# Reading an Antibody Interface with a Bacterial Toxin

The target is a cytotoxic translational repressor from a toxin-antitoxin stability system of Desulfovibrionaceae. The site addressed here spans one face of a helix and the neighbouring loops, and the binder is an antibody Fv with chains VH and VL.

Target sequence: MTFSPKAKKQKTKLPARIAERLDALRIKIEATGPIQSNILHFGRLQGWPGETYHGHLNKGRPTYVVIWQVEKDSVQVVEVIYAGTHEKAPY

Starting design: VH: EVQLVQSGAEVKKPGSSVKVSCKASGYTFSSSTISWVRQAPGQGLEWMGEILVFFGFSYYAQKFQGRVTITADESTSTAYMELSSLRSEDTAVYYCAREIMEGDNLDYWGQGTLVTVSS VL: NFMLTQPHSVSESPGKTVTISCTRSSGSIGDNQVQWYQQRPGSAPTTVIYRNDERPSGVPDRFSGSIDSSSNSASLTISGLKTEDEADYYCQSGSSTDDDMVFGGGTKLTVL

Computed backbone of the complex, before any changes:
Amino acid sequence: MTFSPKAKKQKTKLPARIAERLDALRIKIEATGPIQSNILHFGRLQGWPGETYHGHLNKGRPTYVVIWQVEKDSVQVVEVIYAGTHEKAPY
Amino acid sequence: EVQLVQSGAEVKKPGSSVKVSCKASGYTFSSSTISWVRQAPGQGLEWMGEILVFFGFSYYAQKFQGRVTITADESTSTAYMELSSLRSEDTAVYYCAREIMEGDNLDYWGQGTLVTVSS
Amino acid sequence: NFMLTQPHSVSESPGKTVTISCTRSSGSIGDNQVQWYQQRPGSAPTTVIYRNDERPSGVPDRFSGSIDSSSNSASLTISGLKTEDEADYYCQSGSSTDDDMVFGGGTKLTVL
């Protein structure tokens, strides 16, 4: 599982507690695949390319969200394309 | 129906440890946060810490940092709170409570576990 | 860190209205949701208000919640008081930077 160049930069700016949750999510996706229905506010983003999913990393304010996308025709290749505040999320 | 069922009352000596269990049923345990809240006799509610079961991380109130350990076993849908170096001031009812996915509400509580610390 | 301050006790007659305050010592009351819990003797707490002003299913509409940014406080209002409302009431909120929870000191409501 990879991070886009934008998401890599975003990860370096996350609060420590949020960054560790993102790392835990990455490990879960690598182990069990991109459908993580038990993460807070899990959903598939309608109108986005391919299989694009999102979830929340915390409940507080600001709310941090993550968006990840399955590489075409391969559930083994997953890319995080956003990791930042809900307010600035591209949806 | 959502239930949180806690282990039974305990009597402990000062300096020992106690581990209280909280078995969840009626919902998807791995998607929840479990908080531990205690109440000394005649006193108010005191948040001790929580475990974010999905992520596997626990966070503790400053007062309890270093003495409390909160864990979860997803295979048995059970959360645990262990408090070490017990003192008489730790005599309290200990509750586990589920945090709802929408908002910071503790919507279901266990029945409480009385821990008495006496010599 | 912050504290939530409640009056130690309030009392009022059946049929009347009571308001219990919950004042936040630092940070804005409006930046974190406020919950209210009722606790009867010998029982676990139960939620009467969450997300500042929402009632769980089964809680009567005579229970209401509000926040006031100017005083940095939340309020629980109980109208049409009944003897069954006699209980301890706790407010609860969180930190704006962490997921930690803080409870108010609690208020004993007496209905006489």
């Amino acid at each position: 599982m990879t991070f886009s160049p934008k998401a890599k930069k975003q990860k370096t700016k996350l609060p420590a507690r949020i960054a560790e949750r993102l790392d835990a999510l990455r490990i879960k996706i690598e182990a069990t695949g991109p459908i993580q229905s038990n993460i807070l506010h899990f959903g598939r983003l309608q109108g986005w390319p391919g299989e694009t999913y999102h979830g929340h990393l915390n409940k507080g304010r600001p709310t941090y969200v993550v968006i990840w996308q399955v590489e075409k025709d391969s559930v083994q290749v997953v890319e995080v394309i956003y990791a930042g505040t809900h307010e600035k999320a591209p949806y | 129906e959502v239930q949180l069922v806690q282990s039974g009352a305990e009597v402990k000596k000062p300096g020992s440890s106690v581990k209280v269990s909280c078995k969840a049923s009626g919902y998807t345990f791995s998607s929840s946060t479990i908080s531990w809240v205690r109440q000394a006799p005649g006193q108010g509610l005191e948040w001790m810490g929580e475990i974010l079961v999905f992520f596997g991380f626990s966070y503790y109130a400053q007062k309890f940092q270093g003495r409390v350990t909160i864990t979860a076993d997803e295979s048995t849908s059970t959360a645990y709170m262990e408090l070490s170096s017990l003192r008489s001031e730790d005599t309290a009812v200990y509750y586990c409570a589920r945090e709802i996915m929408e908002g910071d509400n503790l919507d279901y509580w266990g029945q409480g576990t009385l821990v008495t610390v006496s010599s | 860190n912050f504290m939530l301050t409640q009056p130690h006790s309030v009392s009022e007659s059946p049929g009347k209205t009571v308001t219990i305050s919950c004042t936040r010592s630092s940070g804005s009351i409006g930046d974190n949701q406020v919950q209210w819990y009722q606790q009867r003797p010998g029982s676990a707490p139960t939620t009467v208000i969450y997300r500042n002003d929402e009632r769980p299913s089964g809680v009567p509409d005579r229970f209401s919640g509000s926040i006031d940014s100017s005083s940095n406080s939340a309020s629980l209002t109980i109208s049409g008081l009944k003897t069954e409302d006699e209980a301890d009431y706790y407010c609860q909120s969180g930190s704006s930077t962490d997921d930690d929870m803080v409870f108010g000191g609690g208020t004993k409501l007496t209905v006489l």

All structures and outcomes here are computed predictions, so real binding may differ. Residues are numbered sequentially along each chain, rather than by an antibody scheme. Each variant is built on and compared with the reference, the best design so far.

## VH E102L

What happens when leucine replaces VH Glu102 in CDR-H3? The variant ranks lower, and the starting design stays the reference. The glutamate rests against target His41, whereas the leucine variant cannot be placed reliably. The histidine may prefer a polar partner.

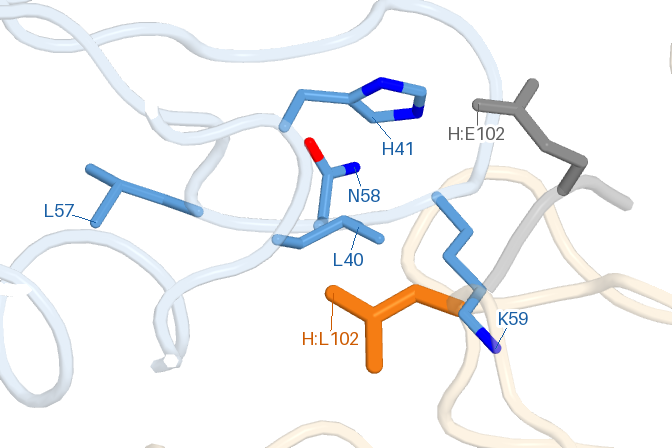
VH E102L is overlaid on the earlier pose, with the old side chain gray, the new one orange, and target residues including Leu40, His41 and Lys59 blue. These views use one predicted model apiece and draw its polar contacts as dashes; the text follows the consensus of the predictions, so the two can differ.

## VH S31E

How does glutamate fare in place of VH Ser31 in CDR-H1? It is expected to hurt and is dropped. Serine lies against target Asn38, where a longer, charged side chain may not fit, although the variant's position is uncertain.

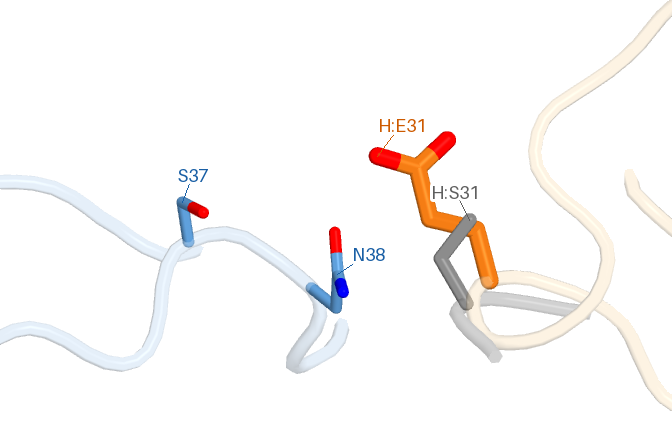
VH S31E is shown beside target Ser37 and Asn38.

## VH F54R

What if VH Phe54, in CDR-H2, becomes arginine? This variant is predicted to bind far worse, so phenylalanine stays. Its ring nestles among target Leu25, Lys28, Asn38 and Ile39, and it makes a backbone hydrogen bond to Lys28. Arginine yields no dependable arrangement, plausibly because it brings positive charge into a partly hydrophobic patch beside a lysine.

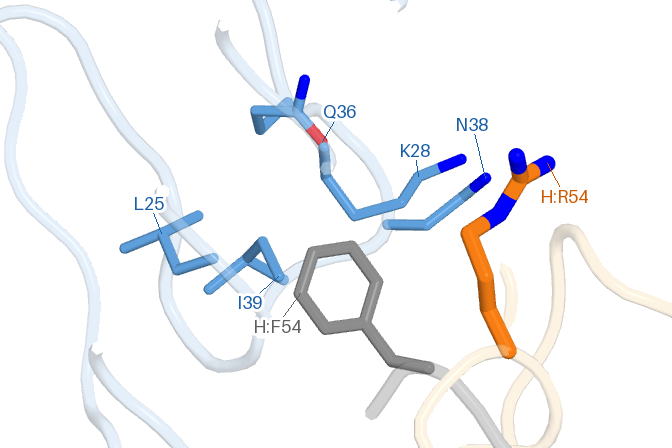
VH F54R appears among target Leu25, Lys28, Gln36, Asn38 and Ile39.

## VH T28S + S31F

What do serine at VH 28 and phenylalanine at VH 31 do together in CDR-H1? The pair ranks lower and is set aside. VH Thr28 only grazes target Asn38, while VH Ser31 sits against it, and the new contacts are unclear. Crowding at position 31 would also fit the glutamate result, but the two substitutions are not separated.

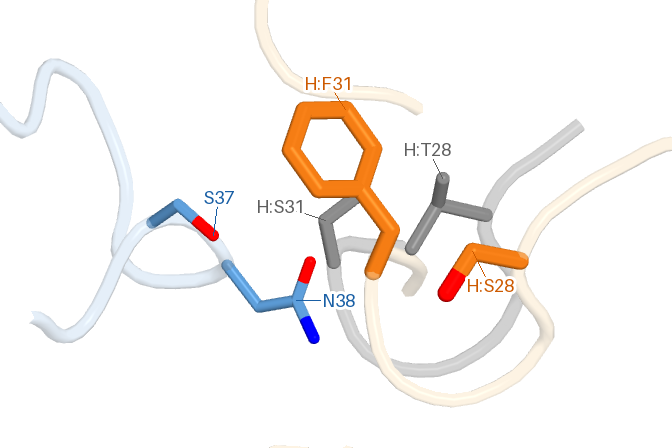
VH T28S + S31F is drawn with target Ser37 and Asn38.

## VL Q33D + D99E

How does the design respond to aspartate at VL 33 in CDR-L1 and glutamate at VL 99 in CDR-L3? It is predicted to bind better and becomes the reference, carrying both substitutions forward.

Position 33 has no stable target contact before or after. VL Asp99 forms a salt bridge with target Arg21. Glutamate keeps that bridge, meets target Asn58 and hydrogen-bonds to the backbone of target Lys59. Its extra methylene plausibly supplies the reach, though neither substitution is tested alone.

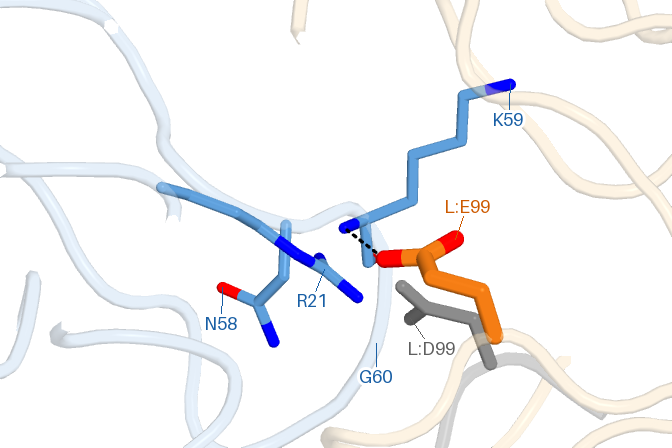
VL D99E is shown with target Arg21, Asn58, Lys59 and Gly60.

## VH F57K + Y59K

What follows when lysines replace VH Phe57 and Tyr59 in CDR-H2? The variant ranks far lower, and the reference stands. Phe57 covers target Glu20, Arg21 and Ala24, while Tyr59 lies along target Arg17 and Arg21 and hydrogen-bonds to Glu20 and Arg21. The lysine variant has no trustworthy placement. Lost packing and repulsion from the arginines are both plausible causes.

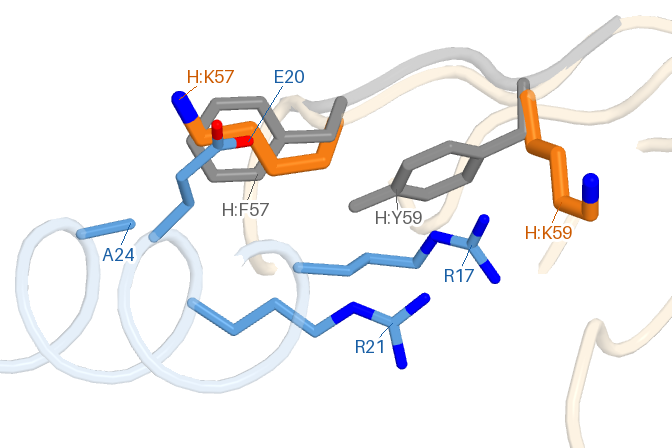
VH F57K + Y59K appears with target Arg17, Glu20, Arg21 and Ala24.

## VH F55I

How does isoleucine compare with phenylalanine at VH 55 in CDR-H2? It is expected to hurt greatly and is not kept. The ring contacts target Arg21, Ile39 and Leu57, linking helix and loops. The variant's binding mode is unresolved, but a shorter, branched side chain probably cannot span that space.

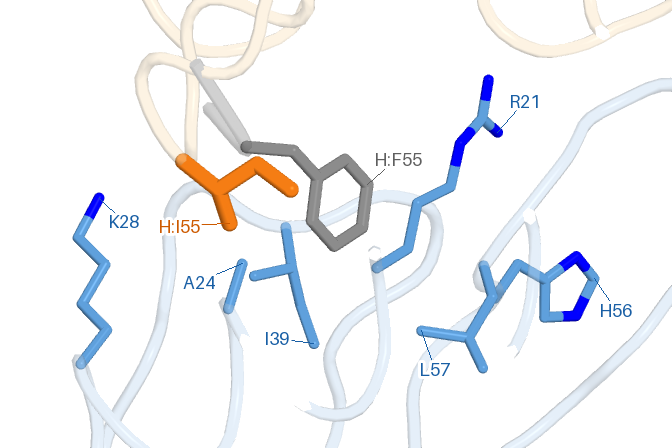
VH F55I is drawn among target residues including Arg21, Ala24, Ile39 and Leu57.

## VH E102V

And what of valine in place of VH Glu102? Predicted binding is worse, so glutamate remains. No reliable structure shows what becomes of the contact with target His41. Two hydrophobic replacements now rank lower, which suggests that polarity or charge matters here.

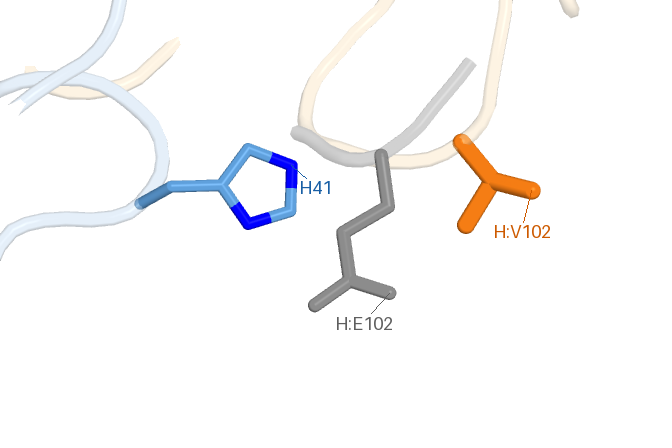
VH E102V is shown next to target His41.

## VH F57I

How does isoleucine compare with phenylalanine at VH 57 in CDR-H2? The variant ranks far higher and becomes the reference.

Isoleucine keeps the contacts with target Glu20 and Arg21 but gives up Ala24. Elsewhere, VH Ser31 gains a hydrogen bond to the backbone of target Asn38, and VH Tyr59 loses its bond to target Glu20. A smaller hydrophobic side chain may let the loops settle more comfortably, though the contacts alone do not explain so large a gain.

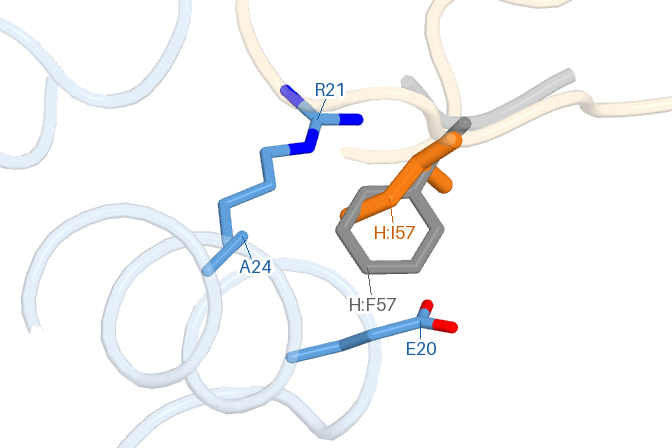
VH F57I appears beside target Glu20, Arg21 and Ala24.

## VH F54R + M101Y

What happens when arginine at VH 54 comes with tyrosine at VH 101 in CDR-H3? The pair is predicted to bind far worse and is discarded. In the reference, VH Phe54 fills its patch, which now includes target Gln36, and VH Met101 leans on target Leu40. The variant cannot be positioned with confidence. F54R alone already ranks far lower, so it could account for the loss, leaving tyrosine's effect unknown.

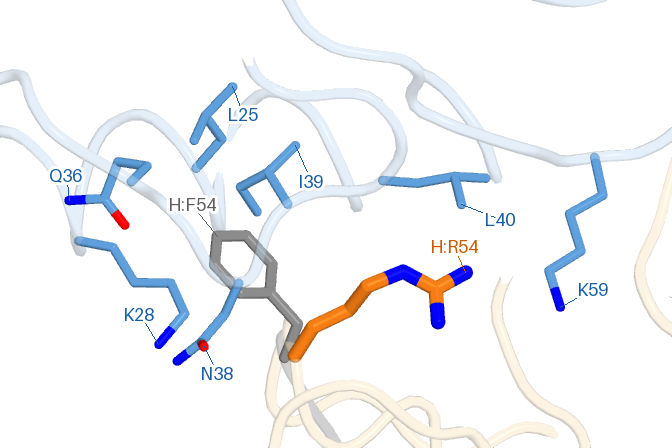
VH F54R is drawn with target residues including Leu25, Lys28, Gln36 and Ile39.

## VH F54Y + M101W

What if those positions take tyrosine and tryptophan instead? The variant ranks about the same, and the reference is unchanged. VH Tyr54 preserves the phenylalanine's contacts and adds a hydrogen bond to target Gln36. VH Trp101 keeps target Leu40 and also reaches Lys59. The added contacts bring no clear gain, perhaps because a new hydrogen bond merely replaces one to water.

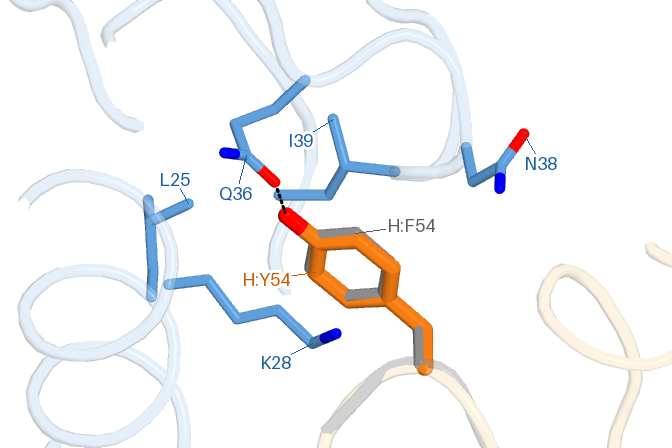
VH F54Y is shown among target Leu25, Lys28, Gln36, Asn38 and Ile39.

## VH D104L + VL T97D

What comes of leucine at VH 104 in CDR-H3 with aspartate at VL 97 in CDR-L3? Predicted binding is essentially unchanged, and neither is kept. VH Asp104 skims target Lys59, while leucine finds no lasting partner. VL 97 trades faint contacts with target Asn58, Pro62 and Tyr64 for one with Arg17. Both positions appear peripheral.

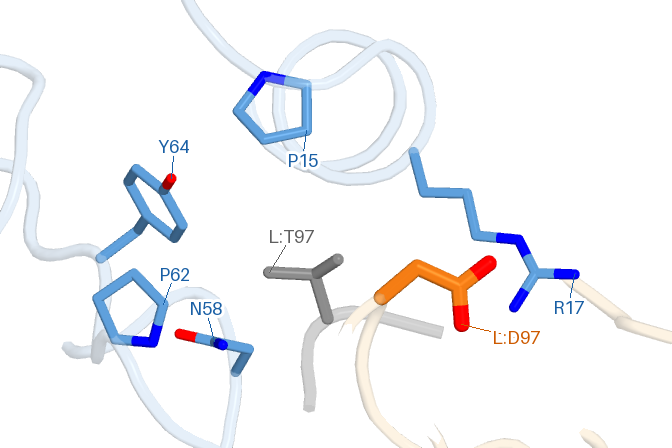
VL T97D appears with target Pro15, Arg17, Asn58, Pro62 and Tyr64.

## VL M101L

What does leucine do in place of VL Met101 in CDR-L3? The variant ranks about level with the reference, which stays. Neither side chain engages the target steadily, consistent with a neutral exchange of similar hydrophobic residues.

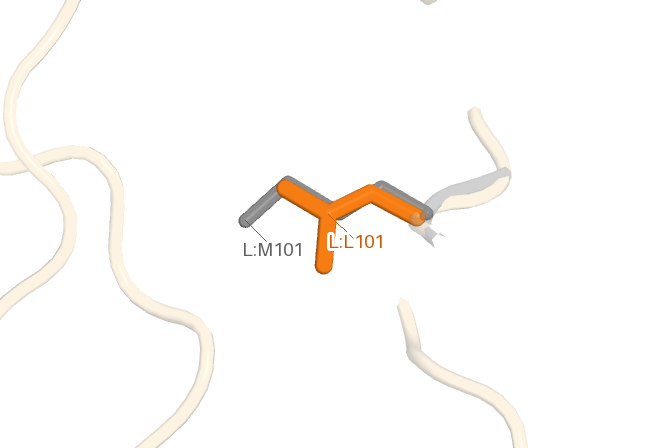
VL M101L is shown with no target residue near enough to draw.

## VH Y59E

How does glutamate fare in place of VH Tyr59 in CDR-H2? It is expected to hurt severely, so tyrosine is retained.

Tyrosine lies against target Arg17 and Arg21 and hydrogen-bonds to the latter. Glutamate forms salt bridges with both but loses the packing against Arg21. Meanwhile, Arg17 loses its packing with VL Asp98 and its salt bridge with VL Asp100, and VH Ser31 exchanges its hydrogen bond to target Asn38 for simple contact. The new acid may compete for arginines that VL already serves, while sacrificing the ring's broad surface.

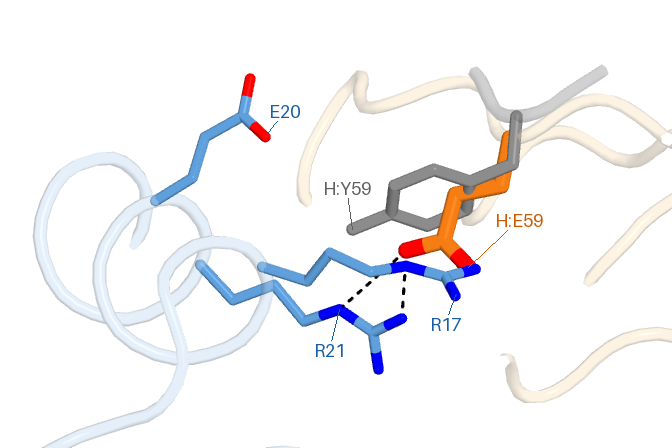
VH Y59E is drawn beside target Arg17, Glu20 and Arg21.

## VL N32T + M101L

What results from threonine at VL 32 in CDR-L1 together with leucine at VL 101? The variant ranks higher and becomes the reference. Like asparagine before it, VL Thr32 only brushes target Arg61. VL 101 still has no steady contact, and VL Asp98 loses a salt bridge with target Arg17. Since M101L alone is neutral, the gain seems to involve N32T or the combination, but the contacts do not explain it.

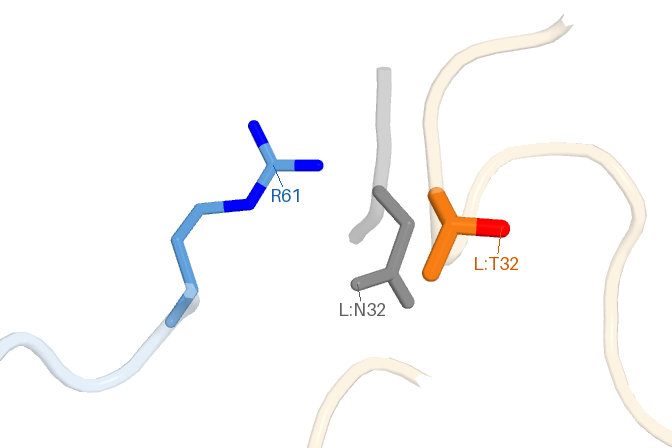
VL N32T is shown near target Arg61.

## What this target wants from a binder

The best design combines VH F57I with VL N32T + Q33D + D99E + M101L. It ranks far higher than the start, and its interface is confidently predicted.

Final design: VH: EVQLVQSGAEVKKPGSSVKVSCKASGYTFSSSTISWVRQAPGQGLEWMGEILVFFGISYYAQKFQGRVTITADESTSTAYMELSSLRSEDTAVYYCAREIMEGDNLDYWGQGTLVTVSS VL: NFMLTQPHSVSESPGKTVTISCTRSSGSIGDTDVQWYQQRPGSAPTTVIYRNDERPSGVPDRFSGSIDSSSNSASLTISGLKTEDEADYYCQSGSSTDEDLVFGGGTKLTVL

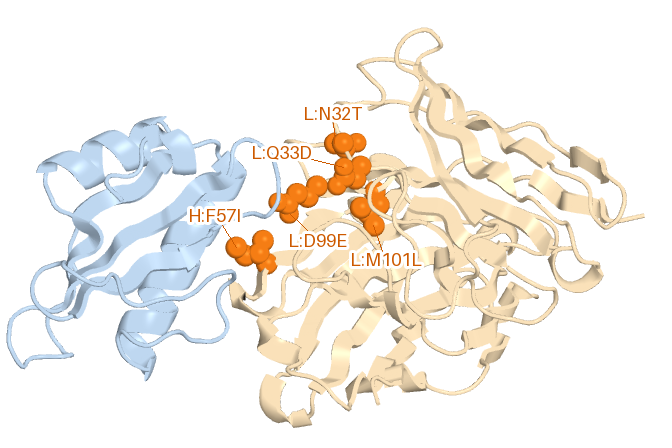
The final complex shows the target in pale blue and the binder in pale orange, with side chains that differ from the start as orange spheres.

The predictions favor a hydrophobic CDR-H2 against the target's helix and adjoining loops: aromatic rings at VH 54 and 55, the smaller isoleucine at VH 57, and tyrosine at VH 59 along target Arg17 and Arg21.

Around that core, they favor well-placed acids. VL Glu99 pairs with target Arg21, VL Asp100 with target Arg17, VH Glu99 with target Lys59, and the framework's VH Glu74 with target Lys28. VH Glu102 hydrogen-bonds to target His41, and the small VH Ser31 to the backbone of target Asn38.

They disfavor charged replacements for the CDR-H2 rings, even one that adds salt bridges, as well as isoleucine at VH 55, aliphatic residues at VH 102 and, probably, bulk at VH 31.